Interviewer: The target is a CheW-like domain-containing protein from Wolinella succinogenes: MKSLHGELSDSKRYLFFFLEGERFGMDISFVQEIVRFQNCIPLPKAPDYFLGMMNLRGKNIPILHLAKRLGFSHEALHDHPVVILAKLQGKEAGLLVDRVDEVGGVGEEILSQGTIHSLCETFTQGIAKDQHLQKAVILLKTEALLEDLALDTKQTTSPL

The starting nanobody, numbered sequentially, is: QVQLVESGGGLVQPRGSLRLSCAASGFYSGIILFSWYRQAPGKEREMVSTIILIDDTKNYSDSVKGRFTISRDNAKNTVYLHMNSLKPEDTAVYYCNAVLGKREPWGQGTQVTVSS

Computed backbone of the complex, before any changes:
């Protein structure tokens, strides 16, 4: 896993998106595609941040309610939520988000990490400034999120 | 794989208008967004505008807001940049870019020259 400081200063590109009014970024290299959220089949006994399995062109993809996973208080679905299909080393999941915004780079870290929620520190790298729009963004540790998801699905016997 | 071909550049007078086109061909399933970038002589390539394909969310750099409009024709797999109120400072090679996960193909660019 690459160091946070080295990654933030390079030409690394991020997909920017929103959760509960907060702007987030994830490394675009994890992103396979963006699709509309569709009904999914719930998983019995799964944590509440697992919405279930969504069928996408014959493939069943586990869908994570990202705001809930990060510790936001309420799960209000937007009118037209989207799913970011993310993949790392054969692990694949859909991340439910409110909407996507842009792709771009980030500058140096502006703030100390972890000031939003204690759970976010597990899955966040820190806060940086978007180079194009000059707005603050919370950077995800996408690899940690996907690795944790594999452990959760294994405990819930999620089919893939 | 995906090929992007820009067209519509040329010489234009100040305060004039121009429409750039970017045609996508080849295998293009899973494109997340299209962007226009530009590069003036001696300067770094900079973002001009983006359009997210899932919902047509559009972004513009501050230098072009209110003057440029990005749009697309999904049936033709074509993205447009409508440039109005052109200034000499808009003189650059304009590049189309697409993002497909890890891949970000670029077009060869089209020259826009605004006479001073």
């Amino acid at each position: 896993m690459k160091s946070l400081h080295g990654e933030l200063s390079d030409s690394k590109r991020y997909l920017f998106f929103f959760l509960e009014g907060e702007r987030f970024g994830m490394d675009i290299s994890f992103v396979q595609e963006i699709v509309r959220f569709q009904n999914c089949i719930p998983l019995p006994k799964a944590p509440d941040y697992f919405l279930g399995m969504m069928n996408l062109r014959g493939k069943n993809i586990p869908i994570l309610h990202l705001a809930k996973r990060l510790g936001f208080s309420h799960e209000a679905l937007h009118d037209h939520p989207v799913v970011i299909l993310a993949k790392l080393q054969g692990k694949e999941a859909g991340l439910l988000v409110d909407r996507v915004d842009e792709v771009g780079g980030v500058g140096e870290e502006i703030l100390s990490q972890g000031t939003i929620h204690s759970l976010c520190e597990t899955f966040t790298q820190g806060i940086a400034k978007d180079q194009h729009l000059q707005k603050a963004v919370i950077l995800l540790k996408t690899e940690a999120l996907l690795e944790d998801l594999a452990l959760d699905t294994k405990q819930t016997t999620s089919p893939l | 794989q995906v090929q992007l071909v820009e067209s519509g550049g040329g010489l234009v007078q100040p305060r004039g208008s121009l429409r750039l086109s970017c045609a996508a061909s080849g295998f293009y399933s899973g494109i997340i967004l299209f962007s226009w970038y530009r590069q003036a002589p001696g300067k770094e390539r900079e973002m001009v505008s983006t359009i997210i394909l899932i919902d047509d969310t559009k972004n513009y750099s501050d230098s072009v807001k209110g003057r440029f409009t990005i749009s697309r024709d999904n049936a033709k797999n074509t993205v447009y940049l409508h440039m109005n109120s052109l200034k000499p400072e808009d003189t650059a090679v304009y590049y189309c870019n697409a993002v497909l996960g890890k891949r970000e193909p670029w077009g060869q660019g089209t020259q826009v020259t605004v006479s001073s």

Designer: Nothing here is measured; all structures and effects on binding are a model's predictions.

Interviewer: What happens with binder substitutions L to T at position 33, I to P at 52, I to A at 54 and E to Y at 104?

Designer: The mutant ranks far worse, with no reliable pose. The original residues meet the target's V103, V100, I34 and R13 respectively, so lost hydrophobic packing and a lost salt bridge may both contribute.

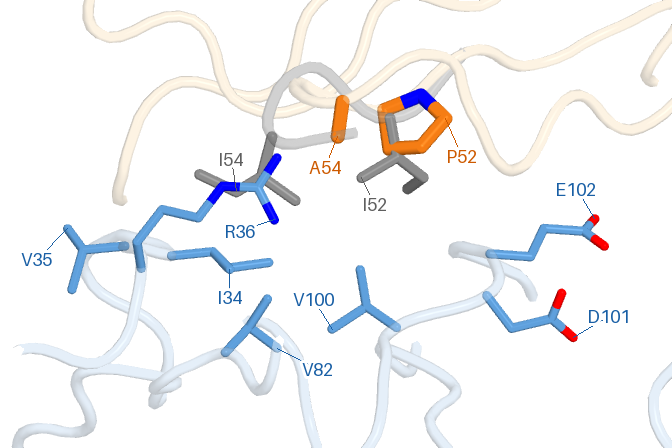
I to A at 54 and I to P at 52 on the earlier pose, with old side chains gray, new ones orange and target residues, including I34 and V100, blue. Here and below, any dashes link polar atoms that lie close in one sampled model; the text goes by what most predictions agree on, which may be fewer bonds.

Interviewer: And I to F at position 54 with D to A at 55?

Designer: Predicted binding is much weaker, and the placement uncertain. Binder I54, in CDR2, nestles against target I34, V35, R36 and V82, where a ring may not fit. Binder D55 only grazes target R36, but its share is unknown.

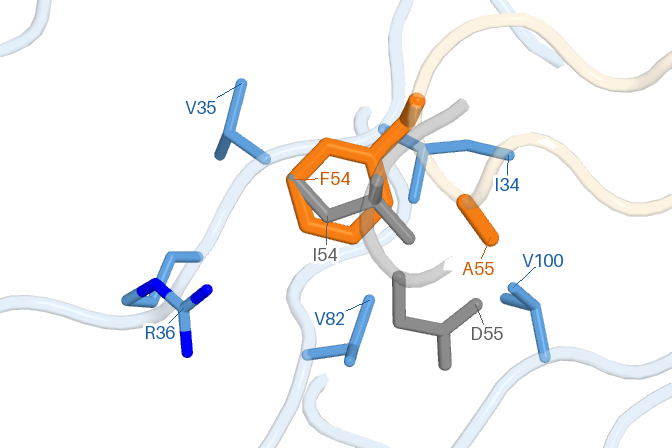
I to F at 54 and D to A at 55, with target I34, R36 and V82.

Interviewer: What about G to N at position 30, N to F at 59, G to W at 101 and E to D at 104?

Designer: It ranks far worse and cannot be placed confidently. Phenylalanine cannot keep binder N59's hydrogen bond to the target's D101 backbone, and the shorter aspartate may struggle to reach target R13.

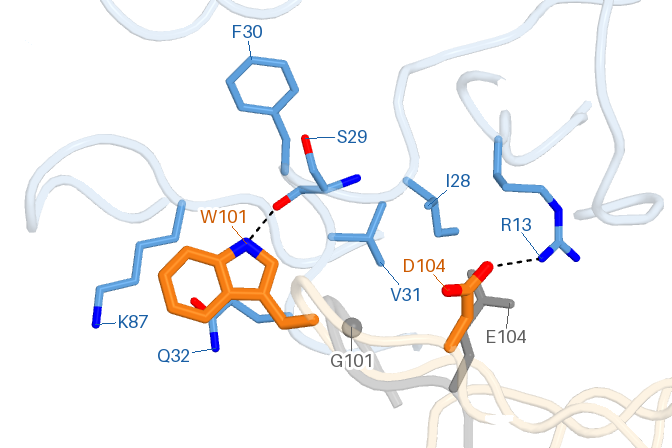
G to W at 101 and E to D at 104, with target R13 and V31.

Interviewer: L to Y at position 33 and I to T at 54?

Designer: The modelled interface deteriorates sharply, leaving no dependable pose. Both original side chains lie against hydrophobic target strand residues, which probably suit polar replacements poorly.

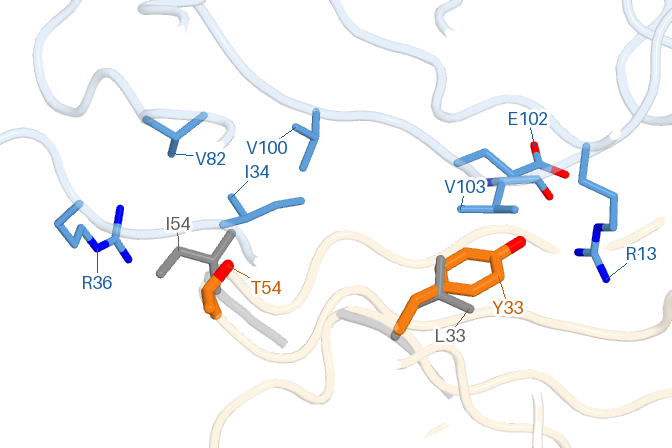
I to T at 54 and L to Y at 33 on the earlier pose, with target I34 and V103.

Interviewer: How about I to L at position 32, I to N at 52, T to V at 57 and G to W at 101?

Designer: This ranks far worse too, with its contacts unresolved. Binder I32 normally rests on target V31 and I34, and binder I52 on target V100 and D101. Either fit could be disturbed.

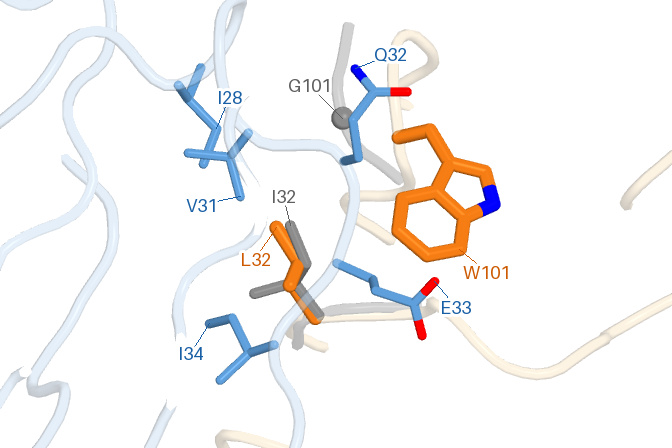
G to W at 101 and I to L at 32 on the earlier pose, with target I28, V31 and I34.

Interviewer: And G to R at position 30, T to K at 57, G to Y at 101 and R to S at 103?

Designer: It ranks better, becoming the best design so far. In a shifted pose, two marginal positions engage: binder K57 forms a salt bridge with target D101, and binder Y101 lies against target V31, Q32 and K87. Binder D55 also pairs with target R36. These gains may outweigh some lost packing and binder R30's closeness to the target's positive R57.

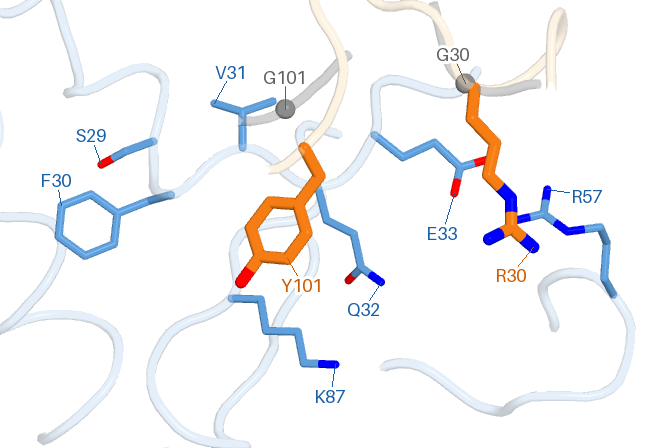
G to Y at 101 and G to R at 30, with target V31, Q32, R57 and K87.

Interviewer: What does D to N at position 55 do?

Designer: Predicted binding is about the same, so it is not kept. The pose shifts, trading the salt bridge with target R36 for a hydrogen bond to the target's V100 backbone, apparently an even exchange.

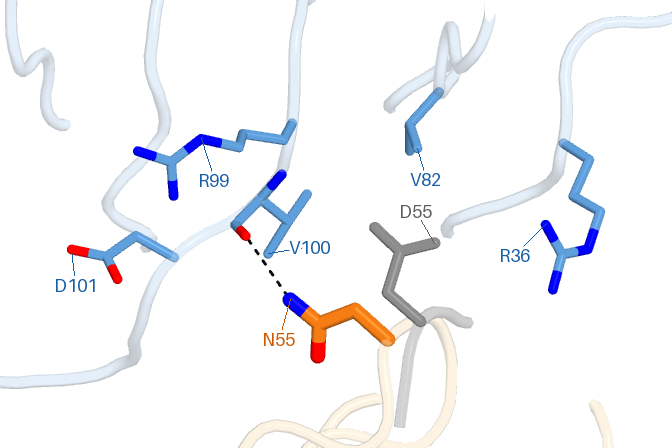
D to N at 55, with target R36 and V100.

Interviewer: I to F at position 32, I to R at 52, I to M at 54 and E to W at 104?

Designer: The mutant ranks far worse, without a trustworthy pose. It replaces three packing isoleucines and the charge partner of target R13, so no single cause stands out.

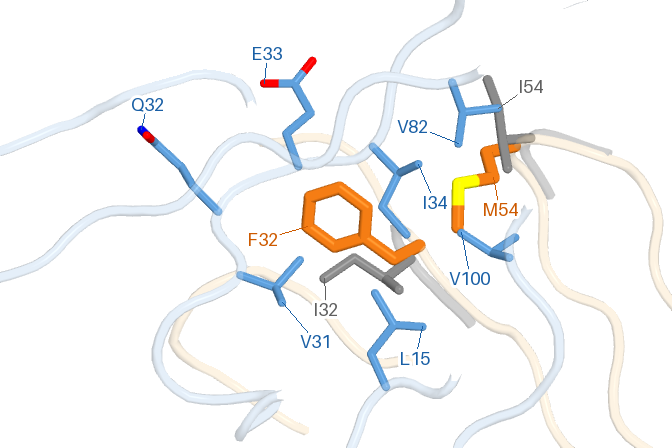
I to M at 54 and I to F at 32 on the earlier pose, with target V31 and I34.

Interviewer: And K to N at position 102?

Designer: Predicted binding is far weaker, and the pose becomes doubtful. This CDR3 lysine only brushes target S29, so the contacts do not explain it.

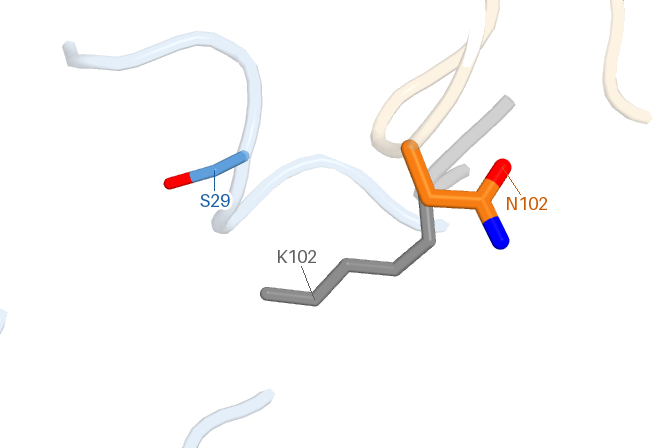
K to N at 102, with target S29.

Interviewer: What about L to I at position 33?

Designer: It ranks worse and is dropped. Either CDR1 side chain touches target V103, and binder R30 even gains a salt bridge with target E33. Perhaps branching nearer the backbone fits less well.

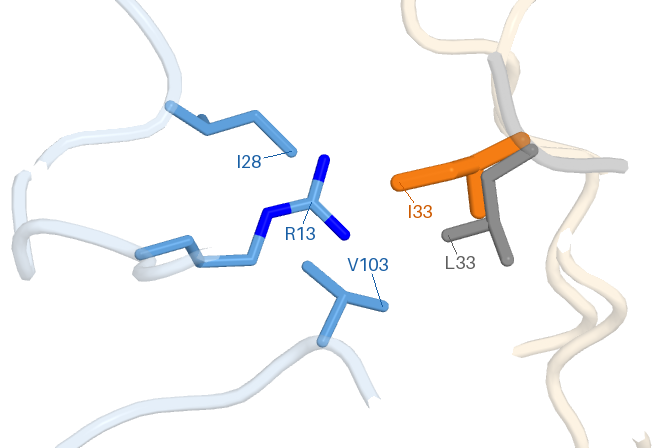
L to I at 33, with target V103.

Interviewer: I to H at position 54?

Designer: The modelled interface deteriorates greatly, with no reliable placement. This lone substitution suggests that target I34 and V35 favor an aliphatic partner over a polar ring.

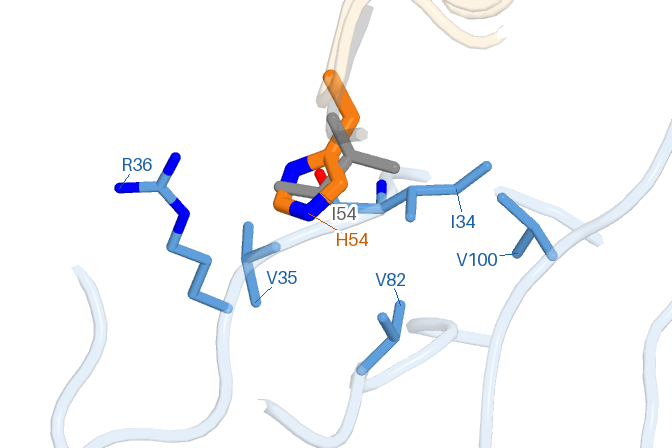
I to H at 54, with target I34, V35 and R36.

Interviewer: And V to I at position 99?

Designer: The modelled interface improves, and this is carried forward. The CDR3 residue still meets target I28, perhaps more snugly with its extra carbon. Elsewhere, binder R30 pairs with target E33, while binder I32 loses target I34.

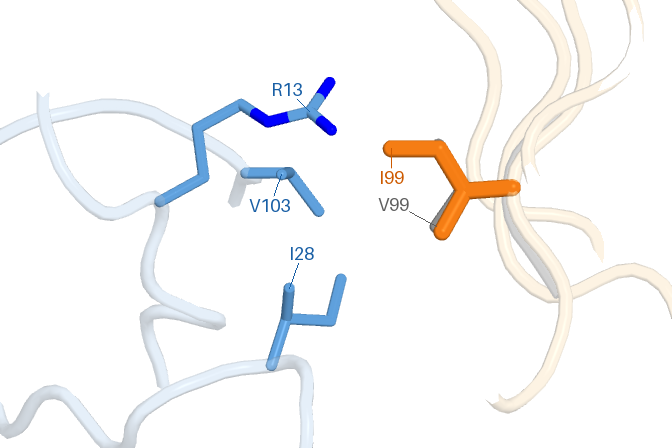
V to I at 99, with target R13 and I28.

Interviewer: How about S to N at position 29 with I to M at 52?

Designer: Predicted binding is stronger, making this the best design so far. Binder position 29 makes no lasting contact either way, while the methionine keeps target V100 and loses E102. The pose shifts, bringing binder I32 onto target I28 and breaking binder D55's salt bridge. The source of the gain is unclear.

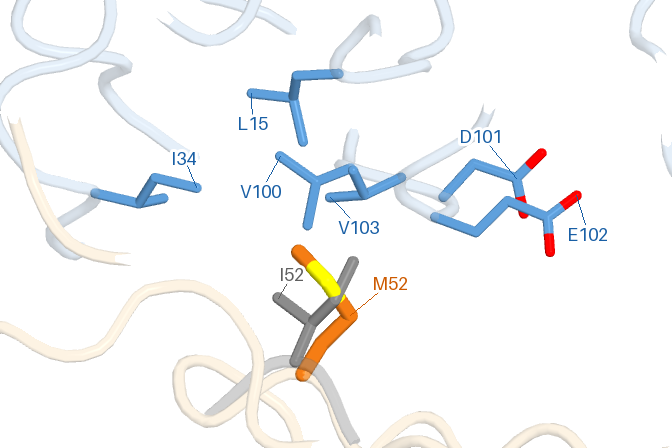
I to M at 52, with target V100, E102 and V103.

Interviewer: R to K at position 30, I to V at 32, L to I at 33 and N to I at 59?

Designer: It ranks far worse, with no convincing pose. Valine may reach target I28 and V31 less well, and isoleucine at binder position 33 already ranks worse alone.

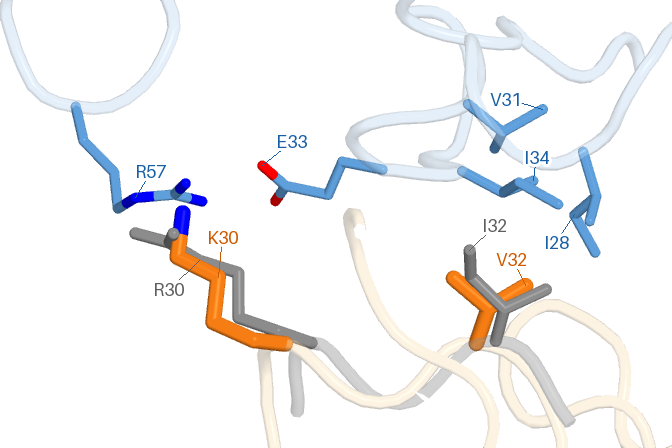
I to V at 32 and R to K at 30, with target I28, V31 and E33.

Interviewer: And Y to S at position 101 with K to F at 102?

Designer: The modelled interface deteriorates sharply. As the pose shifts, serine swaps tyrosine's packing for contact with target S29 and a hydrogen bond to the target's V31 backbone. Phenylalanine finds no steady partner. Losing the lysine may matter, as it does with asparagine there.

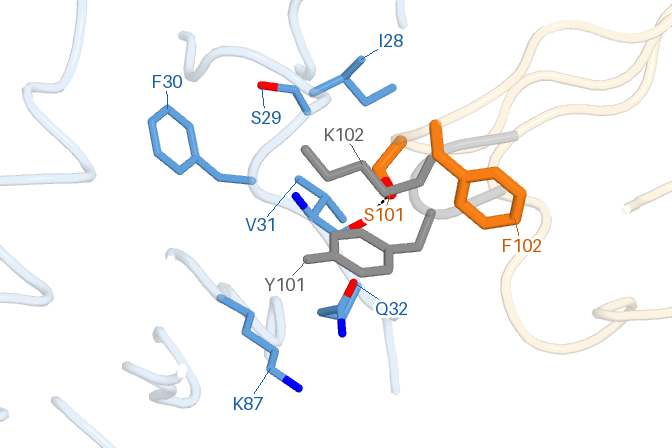
Y to S at 101 and K to F at 102, with target S29, V31 and K87.

Interviewer: What about R to F at position 30, I to V at 32, I to L at 54 and E to Q at 104?

Designer: Predicted binding is much weaker, and the new contacts are uncertain. The charges pairing with target E33 and R13 vanish and two packing isoleucines change shape, any of which could contribute.

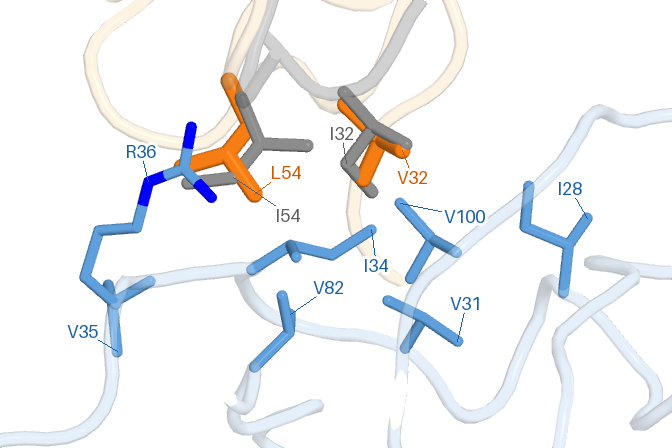
I to L at 54 and I to V at 32, with target V31, I34 and R36.

Interviewer: And Y to I at position 28, D to N at 55, K to T at 58 and Y to G at 101?

Designer: It ranks better and is kept. Binder positions 28 and 58 make no steady contact, and glycine gives up tyrosine's packing. In the shifted pose, however, binder N55 hydrogen-bonds to the backbone of target V100 and D101. Binder N29 reaches target R57, I54 gains target V82, M52 moves from target V100 to V103, and R30 escapes its like-charged neighbor. The benefit may be collective.

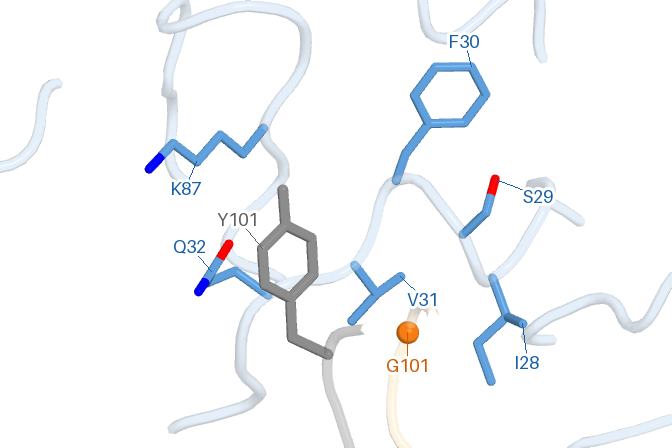
Y to G at 101, with target V31, Q32 and K87.

Interviewer: Which design is best overall?

Designer: That last mutant, which ranks far better than the start and has a confidently predicted interface: QVQLVESGGGLVQPRGSLRLSCAASGFINRIILFSWYRQAPGKEREMVSTIMLINDKTNYSDSVKGRFTISRDNAKNTVYLHMNSLKPEDTAVYYCNAILGKSEPWGQGTQVTVSS

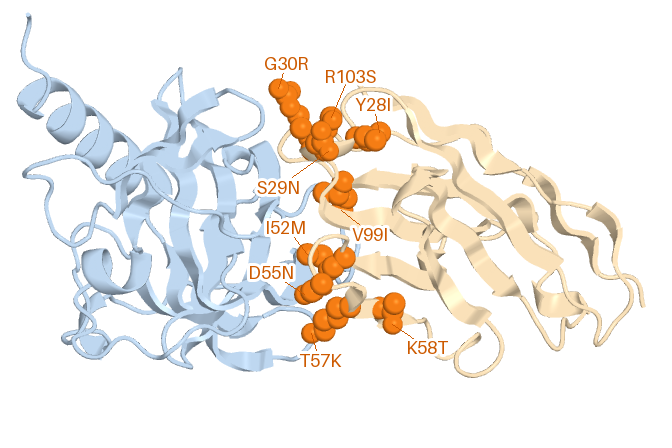
The final complex, with the target pale blue, the binder pale orange and side chains differing from the start as orange spheres.

Interviewer: What does this target want from a binder?

Designer: The predictions favor hydrophobic, nonaromatic side chains at the center: binder I54 against target I34, V35 and V82, I32 against target I28 and V31, and M52 against target V103. Single substitutions support leucine at binder position 33 and isoleucine at 99. Around these, binder K57 pairs with target D101 and E102, E104 pairs with target R13, and N55 bonds to the target's backbone, though none is shown to help alone.

The predictions also favor keeping binder K102, whereas position 101 needs no ring. Above all, they discourage replacing I54: every mutant doing so ranks far worse, although only histidine is tried by itself.